Scientist: The target is a bacterial SCP2 domain-containing protein: MDVKKIFEIMPSRYNGGAASKPTVYYFSVGDNKYTVKLGETCEVENGKTVDNANVILKTTDKIFLNMVLHGKLPGPIDIARGKIKTNDPGALQKLREWFDFSQ

The starting antibody Fv, numbered sequentially along each chain, is: VH: QVQLVQSGAEVKKPGASVKVSCKAFGYTFLNYLIHWVRQAPGQGLEWVGWINGFSGRTKYAQKFQGRVTMTRDTSISTAYMELSRLRSDDTAVYYCARGKTTKYQLILGVWGQGTMVTVSS VL: DIQMTQSPSSVSASVGDRVTIACRASQDISNKLNWYQQRPGKAPQLLIYAANNLESGVPSRFSGSGSGTDFTLTINSLQPEDFATYYCQQYYSSPLTFGGGTKLEIK

A model of the two together, with the target as the first chain:
């Protein structure tokens, strides 16, 4: 399962209602860019569709896939060393809690 | 080819229950919501709710809360809608529908043929 | 709940005419509006999604416009096979709601 496939199935794997208010993520995963709008449901758009996402996540395919498929969250040190860049490190744990990518 | 095939017409008395099935073909059932929409004779369309094929989580229109139950059986790619305490104004064609794509789940791109449910005293 | 108001409820027109159908939302729904065509005795079919995107296989004589609260479906050069009822539907919030429909009759 690759990054594009993860974003394809992401709406069906969302634990609906998990976000108590509308929350917009911008993902930059390798060459793949997605805007994800969370609320009652999960809506995925190609590319950057807003200027003011609540959470911005930039990372590599490998780090992203390890996180979503294997539950291997990057630690604060990995974030500080630039292996994954985000404006909200706490939101990474919410990503794990709000989605189920099990096969 | 993507297709939704529904169970046959039903005739029920007031107070009874009905369970309509919707069998999915040609796509990964787990990746989509299945919506239910009804249409009374000569009337417009009314959304009943959806079920998530993967999780079984549901959302119902408030009007049907407490009377509708949606389920699915992932082993046979089938969604069900059960409506209880039937009234004559529940007489309608009941459609199942799938999202256009996995990213556009609230745009109803694929429709079943419809199931006529007649409630008469 | 978001109420969707369609007008007119019916329209009679000739082959080759331009027909417009209006749909108004009770609140701002951005571009989160779909149009469906329902021929007599058939299930609805998706025609236009997200206000102005034509579904695959739909003839280019169909178009959608609008955002916010006011939306329009336009059929340029009406054909006999366009005899049907047309519904708008918002997907901005639950419950999903439909307009009351517009029945198009060909003279």
């Amino acid at each position: 399962m690759d990054v594009k496939k993860i974003f394809e199935i992401m709406p069906s794997r969302y634990n609906g209602g998990a976000a108590s208010k509308p929350t917009v993520y911008y993902f930059s995963v390798g060459d793949n860019k997605y805007t994800v709008k969370l609320g009652e449901t999960c809506e995925v758009e190609n590319g950057k569709t807003v200027d003011n996402a609540n959470v911005i996540l930039k990372t590599t395919d490998k780090i992203f896939l390890n996180m979503v498929l294997h539950g291997k969250l990057p630690g604060p040190i990995d974030i500080a060393r630039g292996k994954i860049k985000t404006n909200d490190p706490g939101a990474l744990q919410k990503l794990r809690e709000w989605f189920d990518f099990s096969q | 080819q993507v297709q939704l095939v529904q169970s046959g017409a039903e005739v029920k008395k007031p107070g009874a229950s009905v369970k309509v099935s919707c069998k999915a073909f040609g796509y990964t059932f787990l990746n989509y919501l299945i919506h239910w929409v009804r249409q009374a004779p000569g009337q417009g369309l009314e959304w009943v709710g959806w079920i998530n094929g993967f999780s079984g989580r549901t959302k119902y229109a408030q009007k049907f809360q407490g009377r509708v139950t949606m389920t699915r059986d992932t082993s046979i790619s089938t969604a069900y809608m059960e409506l209880s305490r039937l009234r004559s104004d529940d007489t309608a064609v009941y459609y199942c529908a799938r999202g256009k794509t996995t990213k556009y789940q609230l745009i109803l791109g694929v429709w079943g043929q419809g199931t006529m449910v007649t409630v008469s005293s | 709940d978001i109420q969707m108001t369609q007008s007119p409820s019916s329209v009679s027109a000739s082959v080759g005419d331009r027909v417009t159908i209006a749909c108004r939302a009770s609140q701002d729904i951005s571009n989160k509006l779909n149009w469906y065509q329902q021929r007599p005795g058939k299930a609805p079919q998706l025609l236009i999604y997200a206000a102005n995107n034509l579904e695959s296989g739909v003839p280019s004589r169909f178009s959608g416009s609008g955002s916010g609260t006011d939306f329009t479906l336009t059929i340029n050069s009406l054909q006999p096979e366009d005899f049907a009822t047309y519904y708008c539907q918002q997907y901005y919030s639950s419950p999903l709601t439909f307009g009351g429909g517009t029945k198009l009759e060909i003279k």

Colleague: All structures and effects here come from computation, not from experiment.

Scientist: What happens with arginine in place of heavy Lys103, in CDR-H3?

Colleague: The lysine lies against target Val44 and hydrogen-bonds to Asn46. Predicted binding is much stronger with arginine, which gives us a new running best. It keeps both contacts and adds packing and a salt bridge with target Glu8. Its broader end probably fills this patch between helix and strand better.

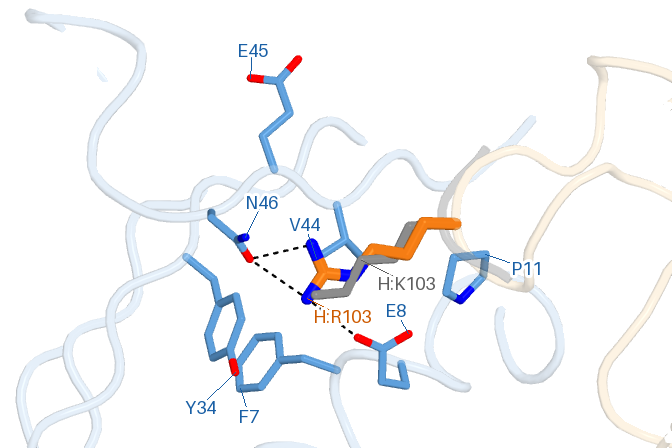
Arginine (orange) in place of heavy Lys103 (gray), with target residues including Glu8, Val44 and Asn46 in blue. In every panel, a dashed line is a polar contact in that particular model; the text counts only contacts that most of the models share.

Scientist: And threonine in place of heavy Leu30, in CDR-H1?

Colleague: The leucine only grazes target Ser12. The predicted effect is neutral, so the running best stays. Threonine is just as peripheral, which may be why little changes.

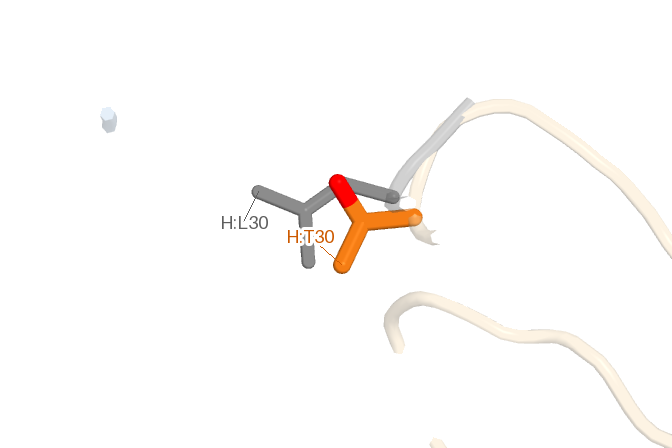
Threonine in place of heavy Leu30, with no target residue near enough to show.

Scientist: What about leucine in place of heavy Asn31, next door?

Colleague: The asparagine rests against target Ile9. This mutation is predicted to be very damaging and is dropped. Leucine still meets Ile9, but heavy Thr102 and Arg103 lose contacts with target Glu8. That disturbance seems to outweigh contacts gained elsewhere with target Glu40 and Thr41.

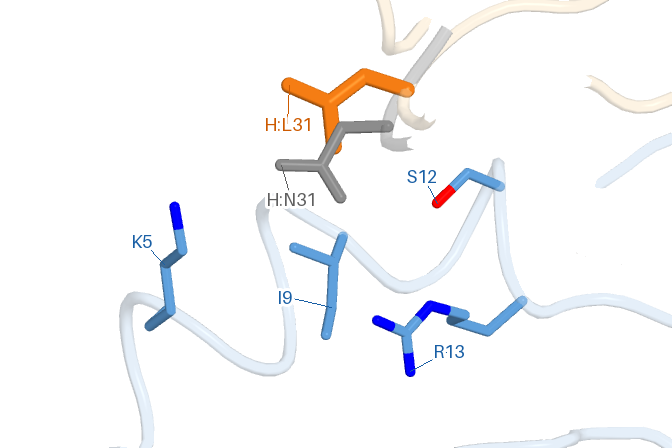
Leucine in place of heavy Asn31, near target Ile9, Ser12 and Arg13.

Scientist: How does tyrosine in place of light Ser94 fare?

Colleague: That CDR-L3 serine brushes target Glu40. By the model, the variant is far less likely to bind, so serine stays. Tyrosine lies against target Glu40 and Thr41, so lack of contact doesn't explain it; perhaps the ring is too bulky for this polar loop.

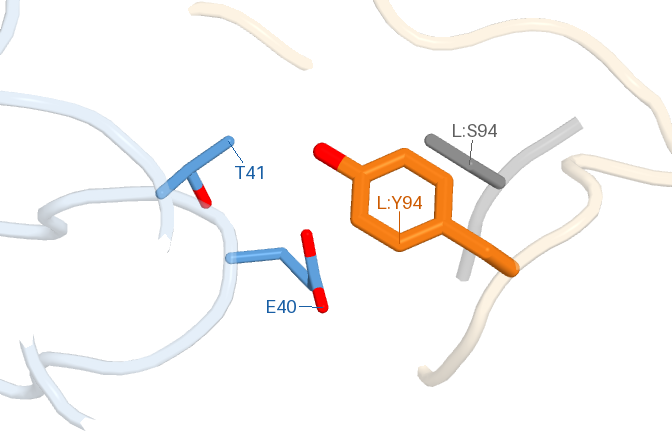
Tyrosine in place of light Ser94, beside target Glu40 and Thr41.

Scientist: In CDR-H2, what does arginine in place of heavy Phe54 do?

Colleague: The ring sits against target Arg13 and Asp100. The predicted effect is strongly negative, and phenylalanine remains. The variant can't be placed reliably on the target, so I can only suspect that the ring's packing is missed.

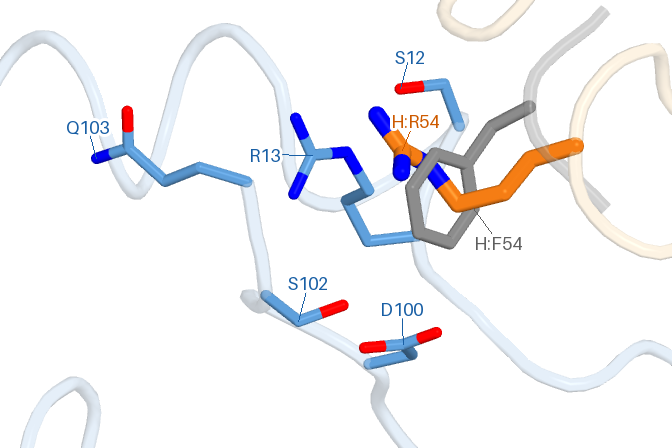
Arginine in place of heavy Phe54, near target Arg13 and Asp100.

Scientist: And valine in place of heavy Phe54, against the same two target residues?

Colleague: Predicted binding is again far weaker, and valine is set aside. No dependable arrangement emerges here either. Hydrophobic character alone appears insufficient, and the site may need the reach and flat face of a ring.

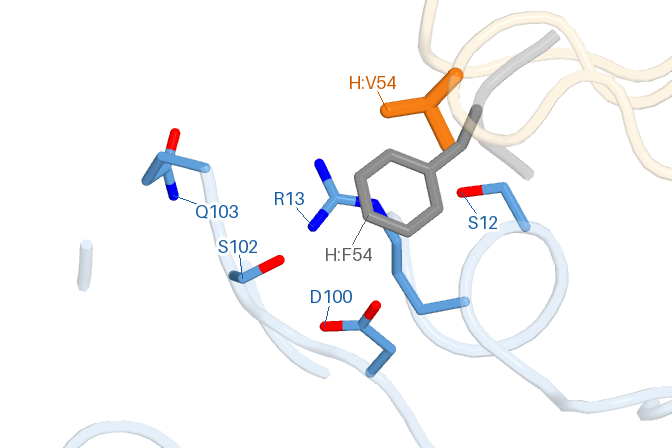
Valine in place of heavy Phe54, near target Arg13 and Asp100.

Scientist: What about arginine in place of heavy Thr102, in CDR-H3?

Colleague: The threonine hydrogen-bonds to both the backbone and side chain of target Glu8. Arginine is predicted to be severely damaging and isn't kept. Its binding geometry is uncertain, but a long side chain may simply not fit, even beside an opposite charge.

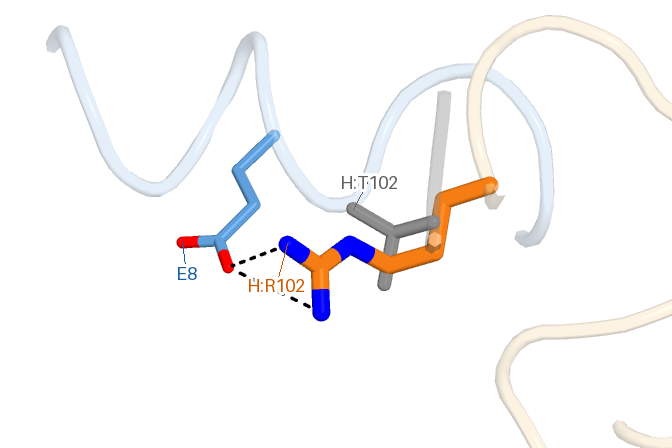
Arginine in place of heavy Thr102, beside target Glu8.

Scientist: The next round has serine in place of heavy Arg57. What follows?

Colleague: This CDR-H2 arginine touches target Gly16 and hydrogen-bonds to its backbone. Predicted binding hardly changes, and the running best keeps arginine. Serine makes no lasting contact, suggesting that the Gly16 interaction contributes little.

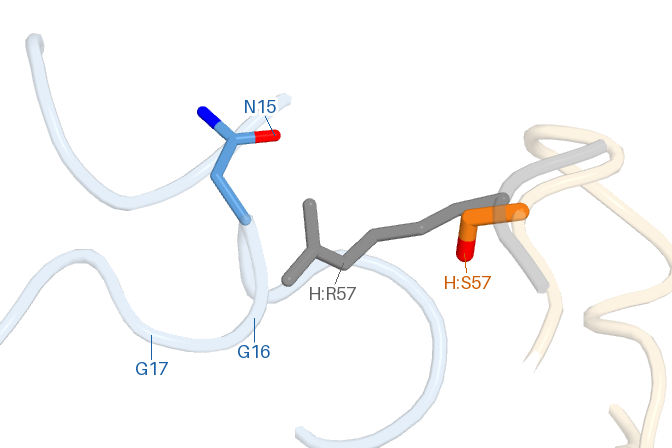
Serine in place of heavy Arg57, near target Asn15, Gly16 and Gly17.

Scientist: And methionine in place of heavy Arg103?

Colleague: The arginine lies against target Glu8 and Val44, with a salt bridge to Glu8 and a hydrogen bond to Asn46. Methionine is predicted to be tolerated, though it isn't carried forward. It nestles against target Glu8, Tyr34 and Val44, so nonpolar packing may make up for the lost polar bonds. Contacts also shift elsewhere, including heavy Trp50 meeting target Thr41.

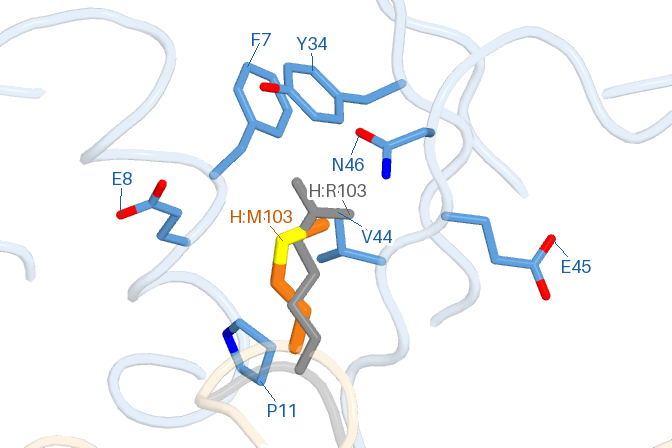
Methionine in place of heavy Arg103, among target Glu8, Tyr34, Val44 and Asn46.

Scientist: What does asparagine in place of light Lys32 do?

Colleague: That CDR-L1 lysine forms a salt bridge with target Glu43. The predicted effect is negative, so lysine stays. Asparagine holds no steady contact, probably because it lacks the length and charge to engage this acidic strand.

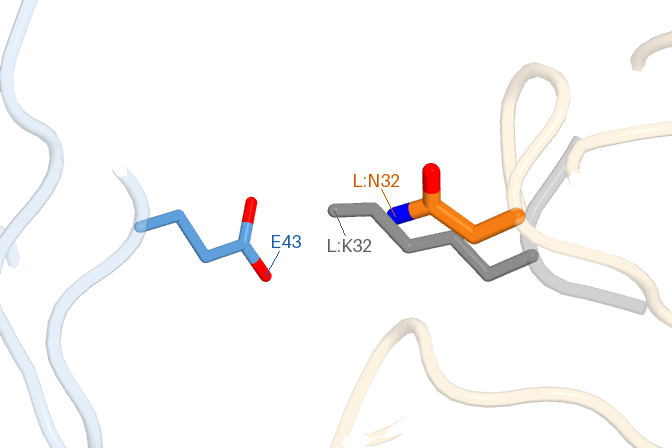
Asparagine in place of light Lys32, near target Glu43.

Scientist: How about threonine in place of heavy Gln105, in CDR-H3?

Colleague: The glutamine skims target Pro11 and Ser12. This variant is more likely to bind, by the model, and becomes the running best. Threonine itself only grazes Pro11, but heavy Asn52 now settles against target Ser12. The shorter side chain may let the neighboring loop sit closer.

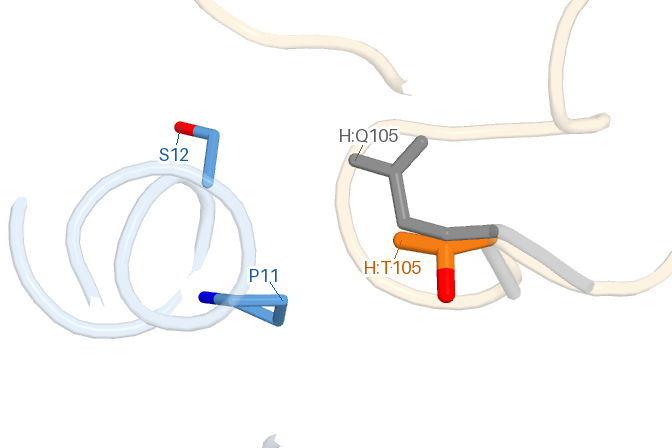
Threonine in place of heavy Gln105, near target Pro11 and Ser12.

Scientist: On that background, what about lysine in place of heavy Arg103?

Colleague: The arginine still engages target Glu8, Val44 and Asn46. Predicted binding is weaker with lysine, so arginine remains. Lysine reaches all three but lacks the Glu8 salt bridge. Elsewhere, heavy Asn31 loses a hydrogen bond to target Arg13, and light Lys32 changes partners. Since methionine manages without the bridge, lysine's drawback may be bringing a charge here without pairing it.

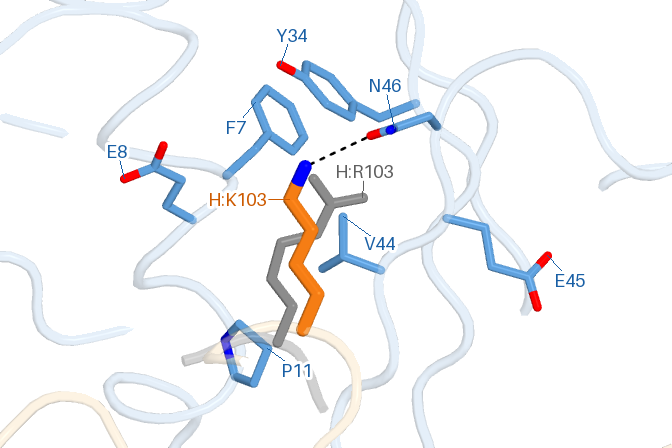
Lysine in place of heavy Arg103, among target Glu8, Val44 and Asn46.

Scientist: And alanine in place of heavy Thr102?

Colleague: Here the threonine hydrogen-bonds to the backbone of target Glu8. The predicted effect is about neutral, leaving the running best unchanged. Alanine tucks against target Glu8 and Ile9, while heavy Arg103 trades its Glu8 salt bridge for a backbone hydrogen bond. Small size seems to matter more at position 102 than the hydroxyl.

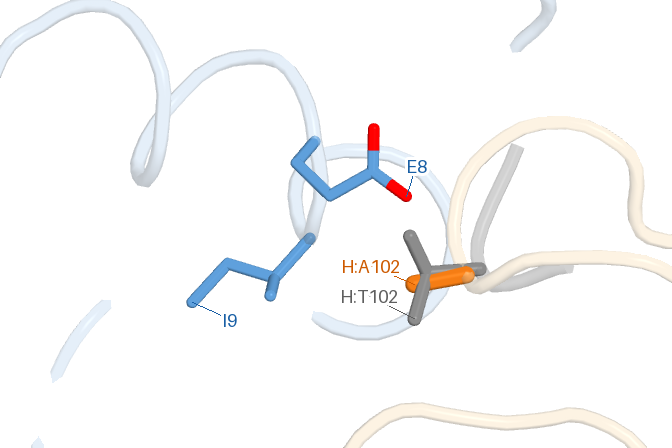
Alanine in place of heavy Thr102, beside target Glu8 and Ile9.

Scientist: What comes of aspartate in place of heavy Asn52, in CDR-H2?

Colleague: The asparagine rests on target Ser12 and hydrogen-bonds to its backbone. By the model, aspartate makes the antibody much less likely to bind, and it is discarded. There is no trustworthy structure to inspect. One possibility is that the target backbone needs a hydrogen-bond donor, which the amide supplies and a carboxylate cannot.

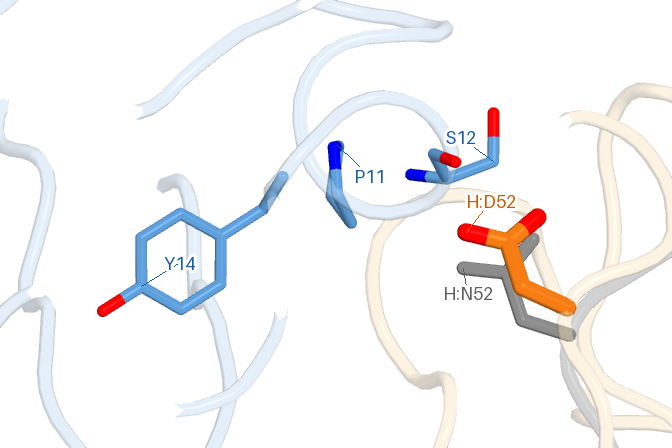
Aspartate in place of heavy Asn52, near target Pro11, Ser12 and Tyr14.

Scientist: In the same loop, what about asparagine in place of heavy Ser55?

Colleague: The serine has no consistent contact with the target. The mutation is predicted to be highly advantageous and joins the running best. Asparagine hydrogen-bonds to the backbone of target Tyr14, and heavy Arg57 gains a salt bridge to target Glu40 and a hydrogen bond to its backbone. The extra reach plausibly anchors the loop and helps position that arginine.

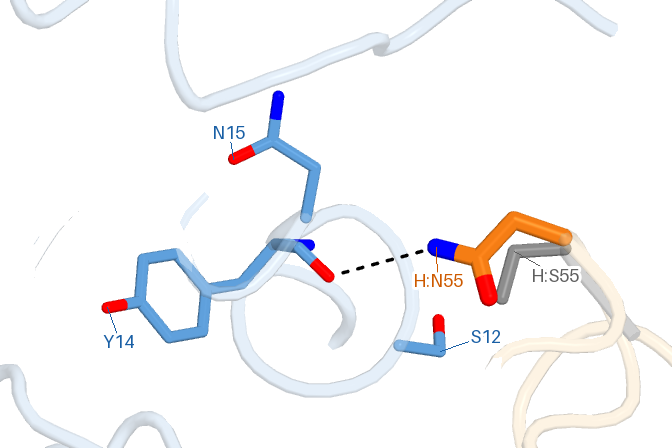
Asparagine in place of heavy Ser55, near target Ser12, Tyr14 and Asn15.

Scientist: And asparagine in place of heavy Arg57?

Colleague: Besides making those two bonds, the arginine now lies along target Asn15 and Glu40. Predicted binding weakens, so arginine is retained. Asparagine only brushes target Tyr14, Asn15 and Gly16. Serine's earlier neutral result suggests that this position matters once it engages Glu40, though the two replacements differ.

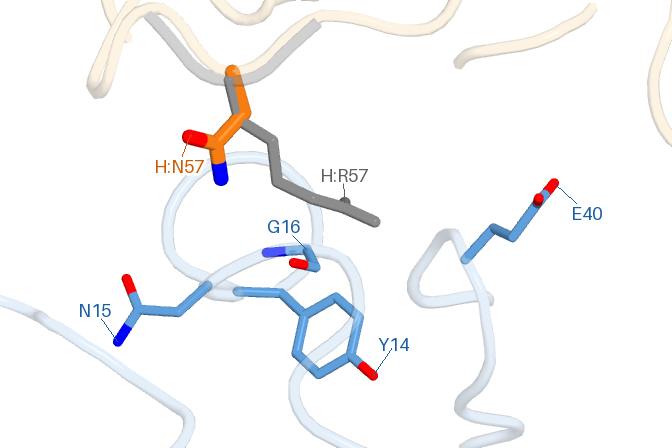
Asparagine in place of heavy Arg57, near target Tyr14, Asn15, Gly16 and Glu40.

Scientist: Which design is best overall?

Colleague: The one with arginine in place of heavy Lys103, threonine in place of heavy Gln105 and asparagine in place of heavy Ser55. Its predicted binding is far stronger than the starting design's, and its interface is modelled with confidence.

Its sequence is: VH: QVQLVQSGAEVKKPGASVKVSCKAFGYTFLNYLIHWVRQAPGQGLEWVGWINGFNGRTKYAQKFQGRVTMTRDTSISTAYMELSRLRSDDTAVYYCARGKTTRYTLILGVWGQGTMVTVSS VL: DIQMTQSPSSVSASVGDRVTIACRASQDISNKLNWYQQRPGKAPQLLIYAANNLESGVPSRFSGSGSGTDFTLTINSLQPEDFATYYCQQYYSSPLTFGGGTKLEIK

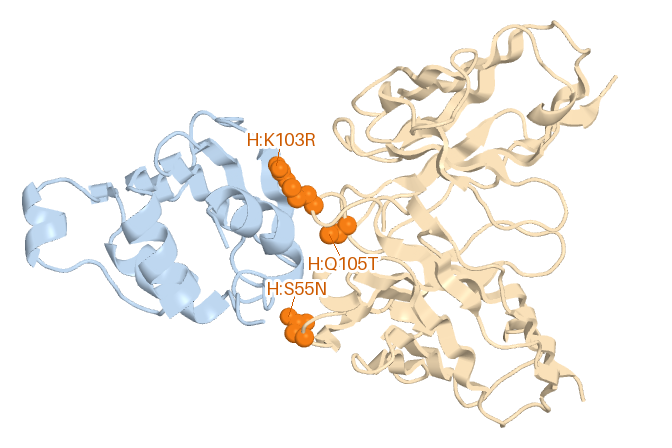
The final complex, with the target pale blue, the antibody pale orange and the side chains that differ from the start as orange spheres.

Scientist: So what does this target want from a binder?

Colleague: The predictions favor an interface carried mainly by CDR-H2 and CDR-H3. In CDR-H2, they favor neutral amides at heavy 52 and 55 for the backbone of target Ser12 and Tyr14, an aromatic ring at heavy 54 against target Arg13 and Asp100, and arginine at heavy 57 for target Glu40.

In CDR-H3, they favor a small residue at heavy 102, threonine over glutamine at heavy 105, and arginine or methionine at heavy 103 to span target Glu8 and Val44. Lysine at light 32 adds a positive charge for target Glu43.

They argue against leucine at heavy 31, an acid at heavy 52, losing the ring at heavy 54, and bulky residues at heavy 102 or light 94.